# Side-chain substitutions in a minibinder against a 4'-phosphopantetheinyl transferase domain

The target is a 4'-phosphopantetheinyl transferase domain-containing protein from Actinomycetota.

Target sequence: MRLAGRAARARPARGCAGRAGAVTERPAAPRWLVRGEDALPAGTRWLSPGEAARAAALVRPKRRTEYLLRRLAVKHTAAALTGRPVEVAALARIEVPNTPGGAPYVLLDGDPAGFDVSVTDRAGWAVCVTGRRVGCDLELVEPRSPAFVRDFLTPAEQRFVAARTPGDDRAAAANLIWSAKESALKLLGTGLRRDTRSVEVTAAAPGPDGWGTLAVRDAEGPPLSGWWRREGAFLLTVATAAPGPPPVALDPPGVLAAAAPRHSWLERPSPR

Starting binder sequence: MEGLTDEELEKILEKMSELFEERKAKGVDTITEEEAKDIVEEISDFSDDEIDRIIPALMQYFYRLLREKGIAS

A model of the two together, with the target as the first chain:
Amino acid sequence: MRLAGRAARARPARGCAGRAGAVTERPAAPRWLVRGEDALPAGTRWLSPGEAARAAALVRPKRRTEYLLRRLAVKHTAAALTGRPVEVAALARIEVPNTPGGAPYVLLDGDPAGFDVSVTDRAGWAVCVTGRRVGCDLELVEPRSPAFVRDFLTPAEQRFVAARTPGDDRAAAANLIWSAKESALKLLGTGLRRDTRSVEVTAAAPGPDGWGTLAVRDAEGPPLSGWWRREGAFLLTVATAAPGPPPVALDPPGVLAAAAPRHSWLERPSPR
Amino acid sequence: MEGLTDEELEKILEKMSELFEERKAKGVDTITEEEAKDIVEEISDFSDDEIDRIIPALMQYFYRLLREKGIAS
């Protein structure tokens, strides 16, 4: 019997432990970047043949644009991490397939990359986060129904949301908790197959750098950690397997905060 | 599910179940969010934004029903 596992799952950092004074590997900061639809290159020559075929099979314009945007965000992240150029031919050699469960991974000239990625998109924008065992999620701050909060959040999380001032504050809290649960479940490799109440999120207020911490209790395994930030109408959450430094942007500051939500490549952003 | 009729939800869940069983027969125990979006789009008049908003809840509900029926662990 052959095990057709995901050979591209994160490889340990290749740092050599051999110097005097080396003790343990410390987690590197997750790296992240943002791309909007306007950054999409024309045509498909920046895609691998497999990616181009997948894009052609997505006949609905919004879904095709979202697929392309996610590919671009991951390819630009991989290029930044590896010092590769971002010209069309170079991007085509950075391939981003998905596992059967939908998780992206990276091939560089056909070989597995030495890092994991998590990618998310919302309202015409994609965020890619990289690191060892990461999950990320991008959400708009919009009201969530009481039924949604009751059905998908734990009692402690419901109390956290209920403690917020009605309006924007409560909407932000509900979306923060939800987004953090999605990020955690992506890191765990199950996505939404697992009940969201099987993970419980605690979120701290942001510090001076704009990042708040996340602590995630996992009913089925060790606790997770993470970070969150609000960027204008958007919330970004990042789950990590262990405590570590806050994420480090690969972009200049303010890109996502200045972003206007968009509905599709042909539509205005959703109201409010 | 907000905005879906009971009939629409039933048809969506039936289609999701059929796809899941096809995947399970091939050794894959999941369907993707994109596949679920395609099903909702086929059966309902939901806009792309409405589909995006309901998909997490729909997927949770679907897998909860499968676990209740002993089809998924």

All structures and effects on binding described here are computed, and none has been tested by experiment.

## R53E

Arg53, in helix 3 of the binder, forms a salt bridge with target Glu142 and a hydrogen bond to the backbone of target Pro143. Reversing its charge is predicted to improve binding, and R53E enters the parent sequence, on which the next variant is built.

Glu53 has no lasting partner. Elsewhere, the backbone of binder Phe46 gains a hydrogen bond to target Arg60, while binder Lys37 leaves target Arg63. A more negative binder may suit this arginine-rich target, but the local contacts do not explain the gain.

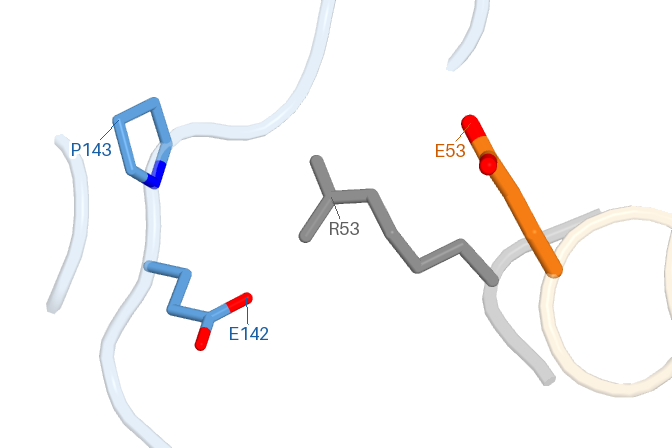
R53E beside target Glu142 and Pro143, with the old side chain in gray, the new one in orange and target residues in blue. These views use one predicted model apiece and draw its polar contacts as dashes; only those that persist from model to model count as bonds in the text.

## T30Q

Thr30, in a binder loop, only grazes target Gly101 and Arg193. With glutamine here, the variant is more likely to bind, by the model, and T30Q is carried forward.

Gln30 rests against target Gly101, Thr190 and Arg193 and hydrogen-bonds to the Gly189 backbone, while neighboring binder Asp29 settles against Arg193. The longer side chain probably brings a polar group to backbone that threonine cannot reach.

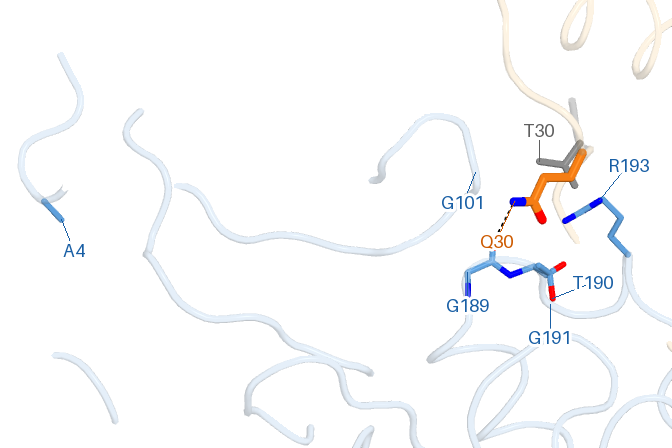
T30Q with target Gly101, Gly189, Thr190 and Arg193.

## E41Q

Glu41, in binder helix 2, lies against target Arg60 and forms salt bridges with both Arg60 and Arg63. The neutral amide leaves predicted binding essentially unchanged, and the parent sequence keeps glutamate.

Gln41 still touches Arg60 and hydrogen-bonds to Arg63, which may make up for the lost ion pairs.

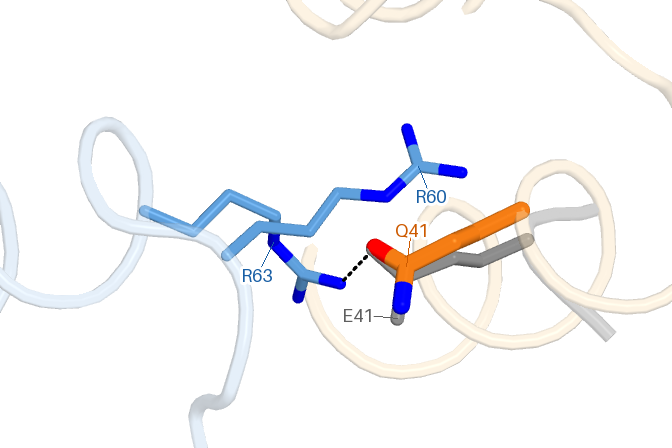
E41Q with target Arg60 and Arg63.

## E34Q

On the same helix, Glu34 pairs with target Arg63 and Arg70 and also makes a backbone hydrogen bond to Arg63. Glutamine is predicted to impair binding severely and is not retained.

Gln34 merely brushes target Arg54, Leu58 and Arg63, and binder Gln30 loses its hold on target Gly189 and Thr190. Charge appears to matter far more here than at position 41, perhaps because it also steadies the nearby binder loop against the target.

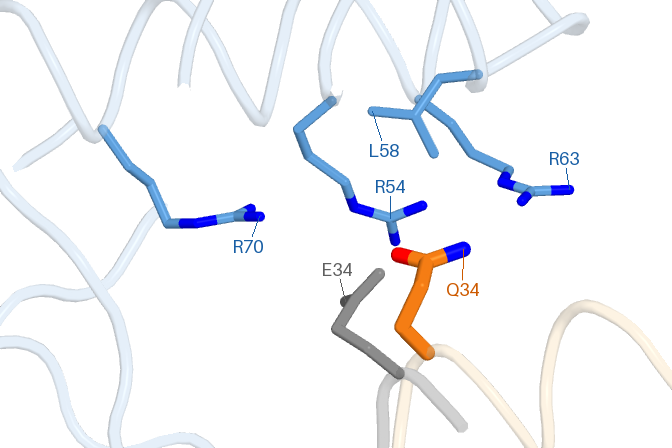
E34Q among target Arg54, Leu58, Arg63 and Arg70.

## D52G

Asp52, in binder helix 3, forms a salt bridge with target Lys62 but also sits near the like-charged target Glu66. By the model, the glycine variant is less likely to bind, so aspartate stays.

Gly52 makes no persistent contact. Losing the ion pair, together with glycine's low helix propensity, probably outweighs any relief from repulsion.

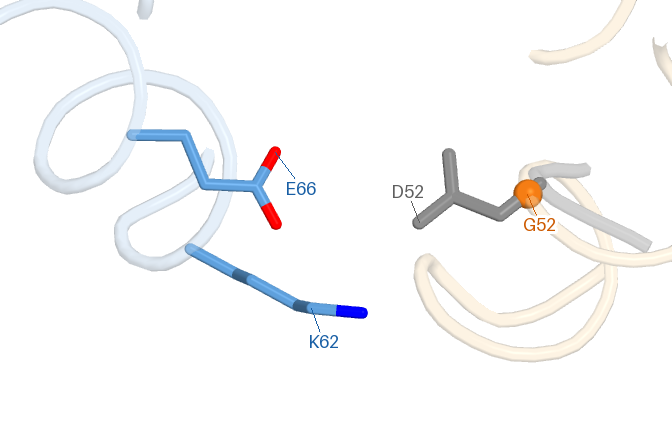
D52G with target Lys62 and Glu66.

## D29N

Binder loop residue Asp29 lies along target Arg193 and pairs with its charge. Substitution by asparagine is predicted to impair binding and is set aside.

Asn29 keeps only a glancing contact with Arg193. Binder Gln30 parts from target Gly189 and Thr190, and binder Thr32 from target Gly101, suggesting that the salt bridge positions this whole stretch.

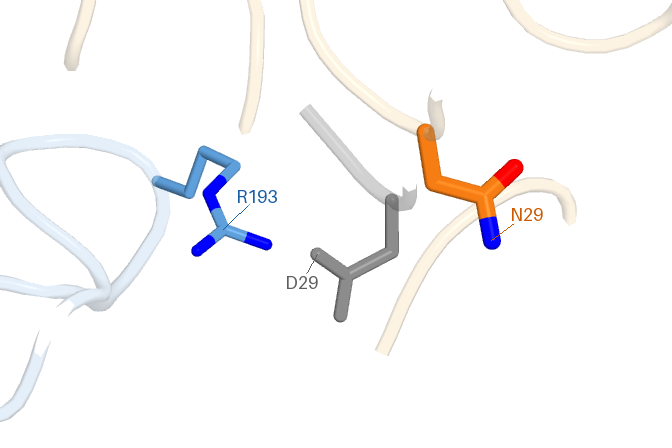
D29N beside target Arg193.

## Y63S

Tyr63, in binder helix 3, leans on target Leu192 and Arg193. Serine makes the variant far less likely to bind, by the model, and tyrosine is kept.

The variant cannot be placed reliably on the target, so its contacts are unknown. Serine is presumably too small to replace the broad surface of the ring.

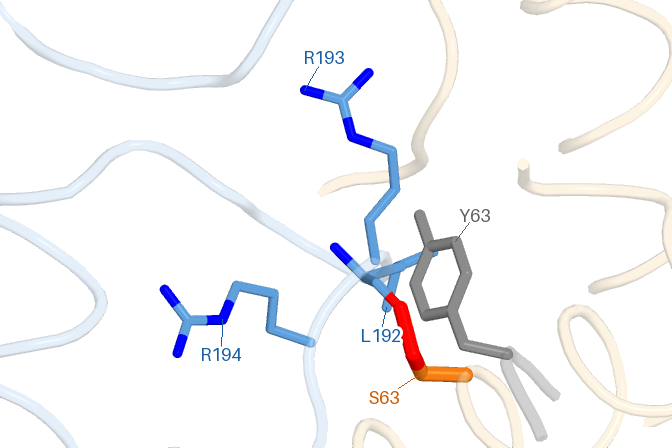
Y63S with target Leu192, Arg193 and Arg194.

## Q60H

Gln60, also in helix 3, touches target Phe152, Asp195 and Thr196 and hydrogen-bonds to the target backbone at Leu192, Arg194 and Thr196. Histidine is predicted to impair binding greatly, and the parent sequence is unchanged.

No dependable binding geometry emerges. A flexible amide can donate and accept hydrogen bonds in an arrangement that an imidazole ring probably cannot reproduce.

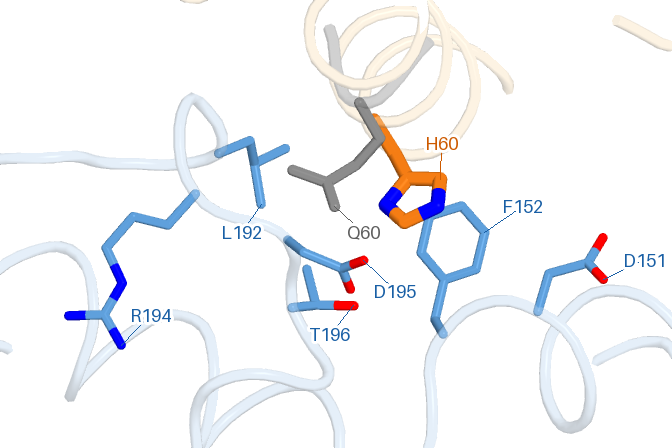
Q60H with target Phe152, Leu192, Arg194, Asp195 and Thr196.

## Q60Y

Tyrosine now replaces the same glutamine, with its backbone hydrogen bonds and its contact with target Phe152. This variant is much less likely to bind, by the model, and Gln60 remains.

Its placement is again uncertain. The two ring substitutions together suggest that this site depends on the size and hydrogen-bonding pattern of glutamine, despite having an aromatic neighbor.

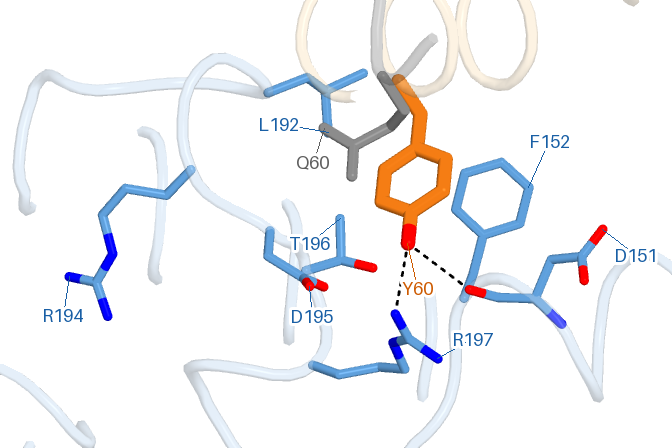
Q60Y with target Phe152, Leu192 and Arg194 through Arg197.

## A57W

Ala57, in binder helix 3, presents its methyl group to target Phe152. Tryptophan is predicted to improve binding greatly, and A57W joins the parent sequence.

Trp57 lies against target Phe148 and Phe152 and hydrogen-bonds to target Asp151. Binder Pro56 also meets Phe152, although binder Gln30 loses contact with target Thr190. The indole seems to suit this patch in two ways, covering aromatic surface while offering its NH to an acceptor at the edge.

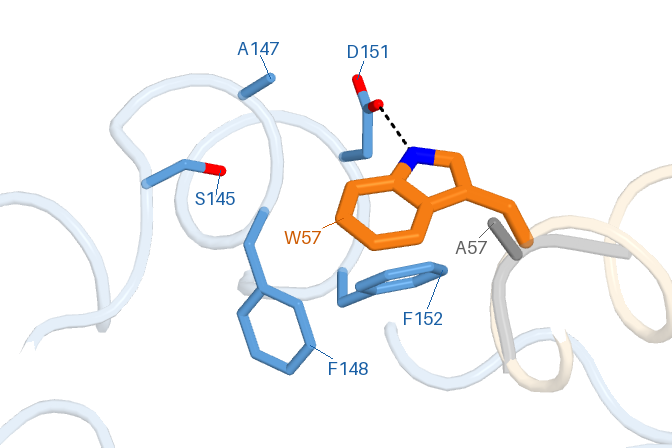
A57W with target Phe148, Asp151 and Phe152.

## Q30F

In the current parent sequence, Gln30 touches target Gly101 and hydrogen-bonds to the Gly189 backbone. With phenylalanine, binding is less likely, by the model, and glutamine stays.

Phe30 contacts target Pro100, Gly101 and Arg193 but cannot supply that hydrogen bond, and binder Trp57 loses its contacts with target Phe148, Asp151 and Phe152. As the comparison with threonine also suggests, polar reach seems to count for more than bulk here.

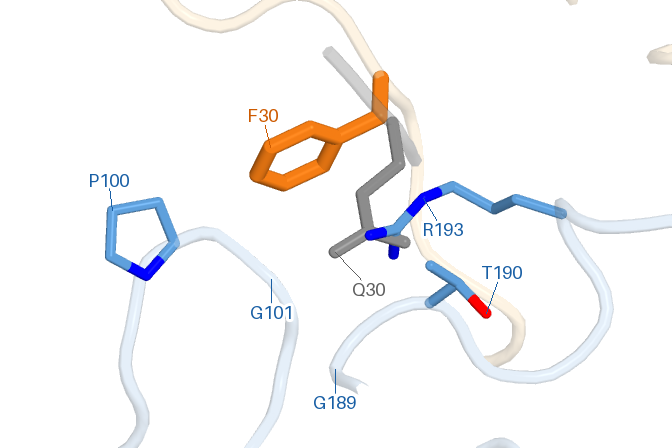
Q30F with target Pro100, Gly101, Gly189 and Arg193.

## D49T

Asp49, near the start of binder helix 3, has only marginal contact with target Lys62 and His263. Threonine is predicted to impair binding sharply and is not adopted.

Thr49 finds no stable partner, and the binder shifts, taking its Phe46 and Asp48 away from target Arg60. The direct contacts do not explain so large an effect. Aspartate may help stabilize the first helical turn or contribute through its charge.

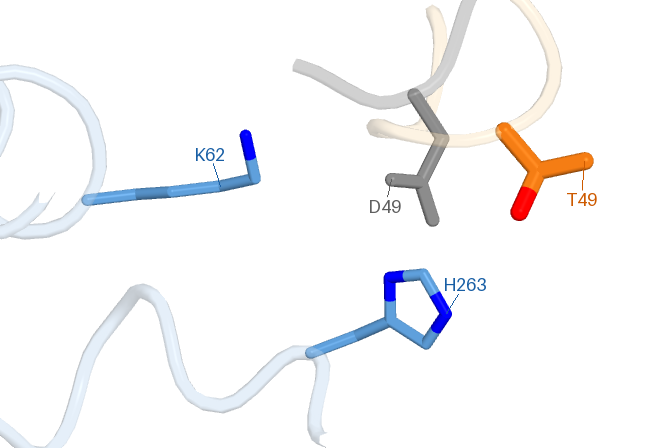
D49T with target Lys62 and His263.

## R64M

Arg64, in binder helix 3, sits close to the like charge of target Arg197. The methionine variant is far less likely to bind, by the model, so arginine is retained.

Met64 does not engage the target consistently, and binder Trp57 loses its contacts with target Phe148 and Asp151. Arg64 pairs with target Asp195 in the starting design, so attraction to nearby acids may matter, although its contacts in the parent sequence do not establish this.

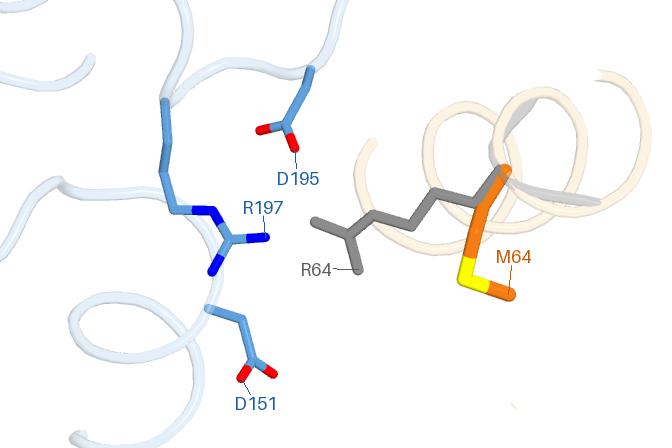
R64M with target Asp151, Asp195 and Arg197.

## P56D

Pro56, in binder helix 3, nestles against target Phe152 and Trp178. Aspartate here is predicted to impair binding strongly, and proline stays.

Asp56 touches and hydrogen-bonds to Trp178 but lies near target Glu139 and Glu182. The binder shifts, and its Trp57 separates from target Phe148 and Asp151. A carboxylate probably fares poorly on an aromatic patch bordered by acids.

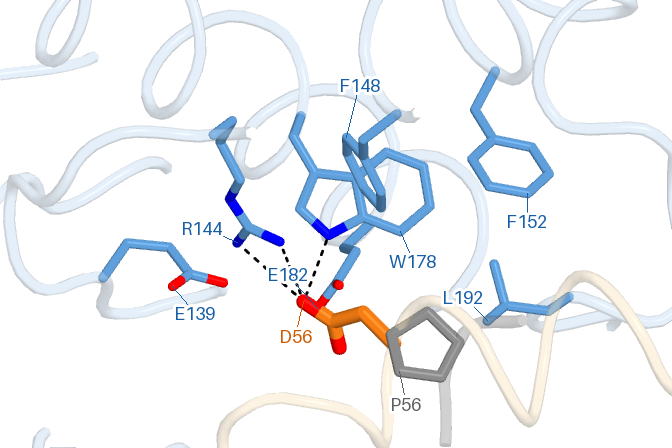
P56D with target Glu139, Phe152, Trp178 and Glu182.

## R67Y

Arg67, late in binder helix 3, hydrogen-bonds to the backbone of target Arg193. By the model, tyrosine makes binding much less likely, and the substitution is dropped.

Tyr67 forms no sustained contact. The rigid ring presumably cannot deliver a donor to the backbone as the long, flexible arginine does.

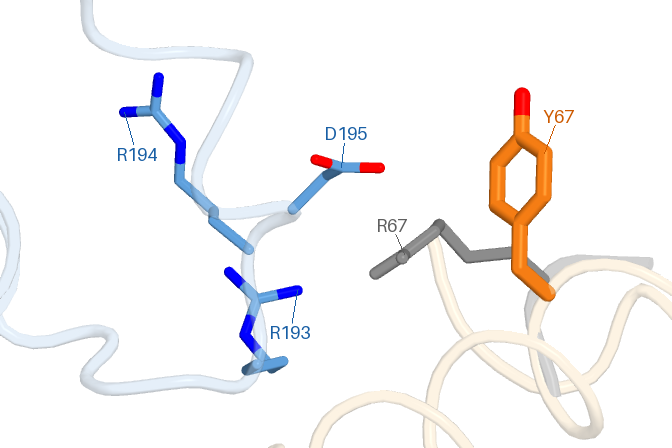
R67Y with target Arg193, Arg194 and Asp195.

## T30Q/R53E/A57W

The best design of the series carries T30Q/R53E/A57W and is far more likely to bind than the starting design, by the model, with a confidently predicted interface.

Final binder sequence: MEGLTDEELEKILEKMSELFEERKAKGVDQITEEEAKDIVEEISDFSDDEIDEIIPWLMQYFYRLLREKGIAS

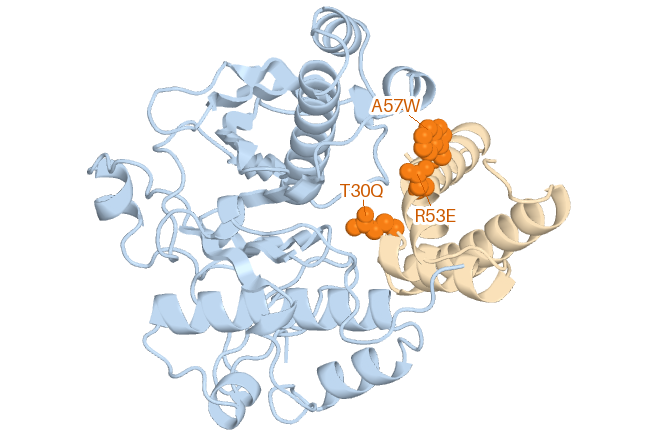
The whole final complex, with the target in pale blue, the binder in pale orange and the T30Q/R53E/A57W side chains as orange spheres.

## What the target favors

Along binder helix 3, the predictions favor tryptophan at 57 and a compact nonpolar residue such as proline at 56, facing target Phe148, Phe152 and Trp178. Binder Gln60 and Arg67 supply hydrogen bonds to the target backbone from Leu192 to Thr196, and Tyr63 lays a ring against the same segment. In the binder loop, glutamine is preferred at 30, where it reaches target Gly189.

Acids are favored at binder positions 29, 34 and 52, opposite target Arg193, Arg63 and Lys62, whereas position 41 tolerates an amide. Binder Asp49, Glu53 and Arg64 are also preferred, for reasons their contacts leave unclear.

The predictions argue against neutralizing the acids at binder positions 29, 34, 49 and 52, placing rings at the hydrogen-bonding positions 30, 60 and 67, shrinking Tyr63 or removing the charge at 64. Negative charge appears to suit the target's basic residues but is best avoided at binder position 56, beside the target's own glutamates.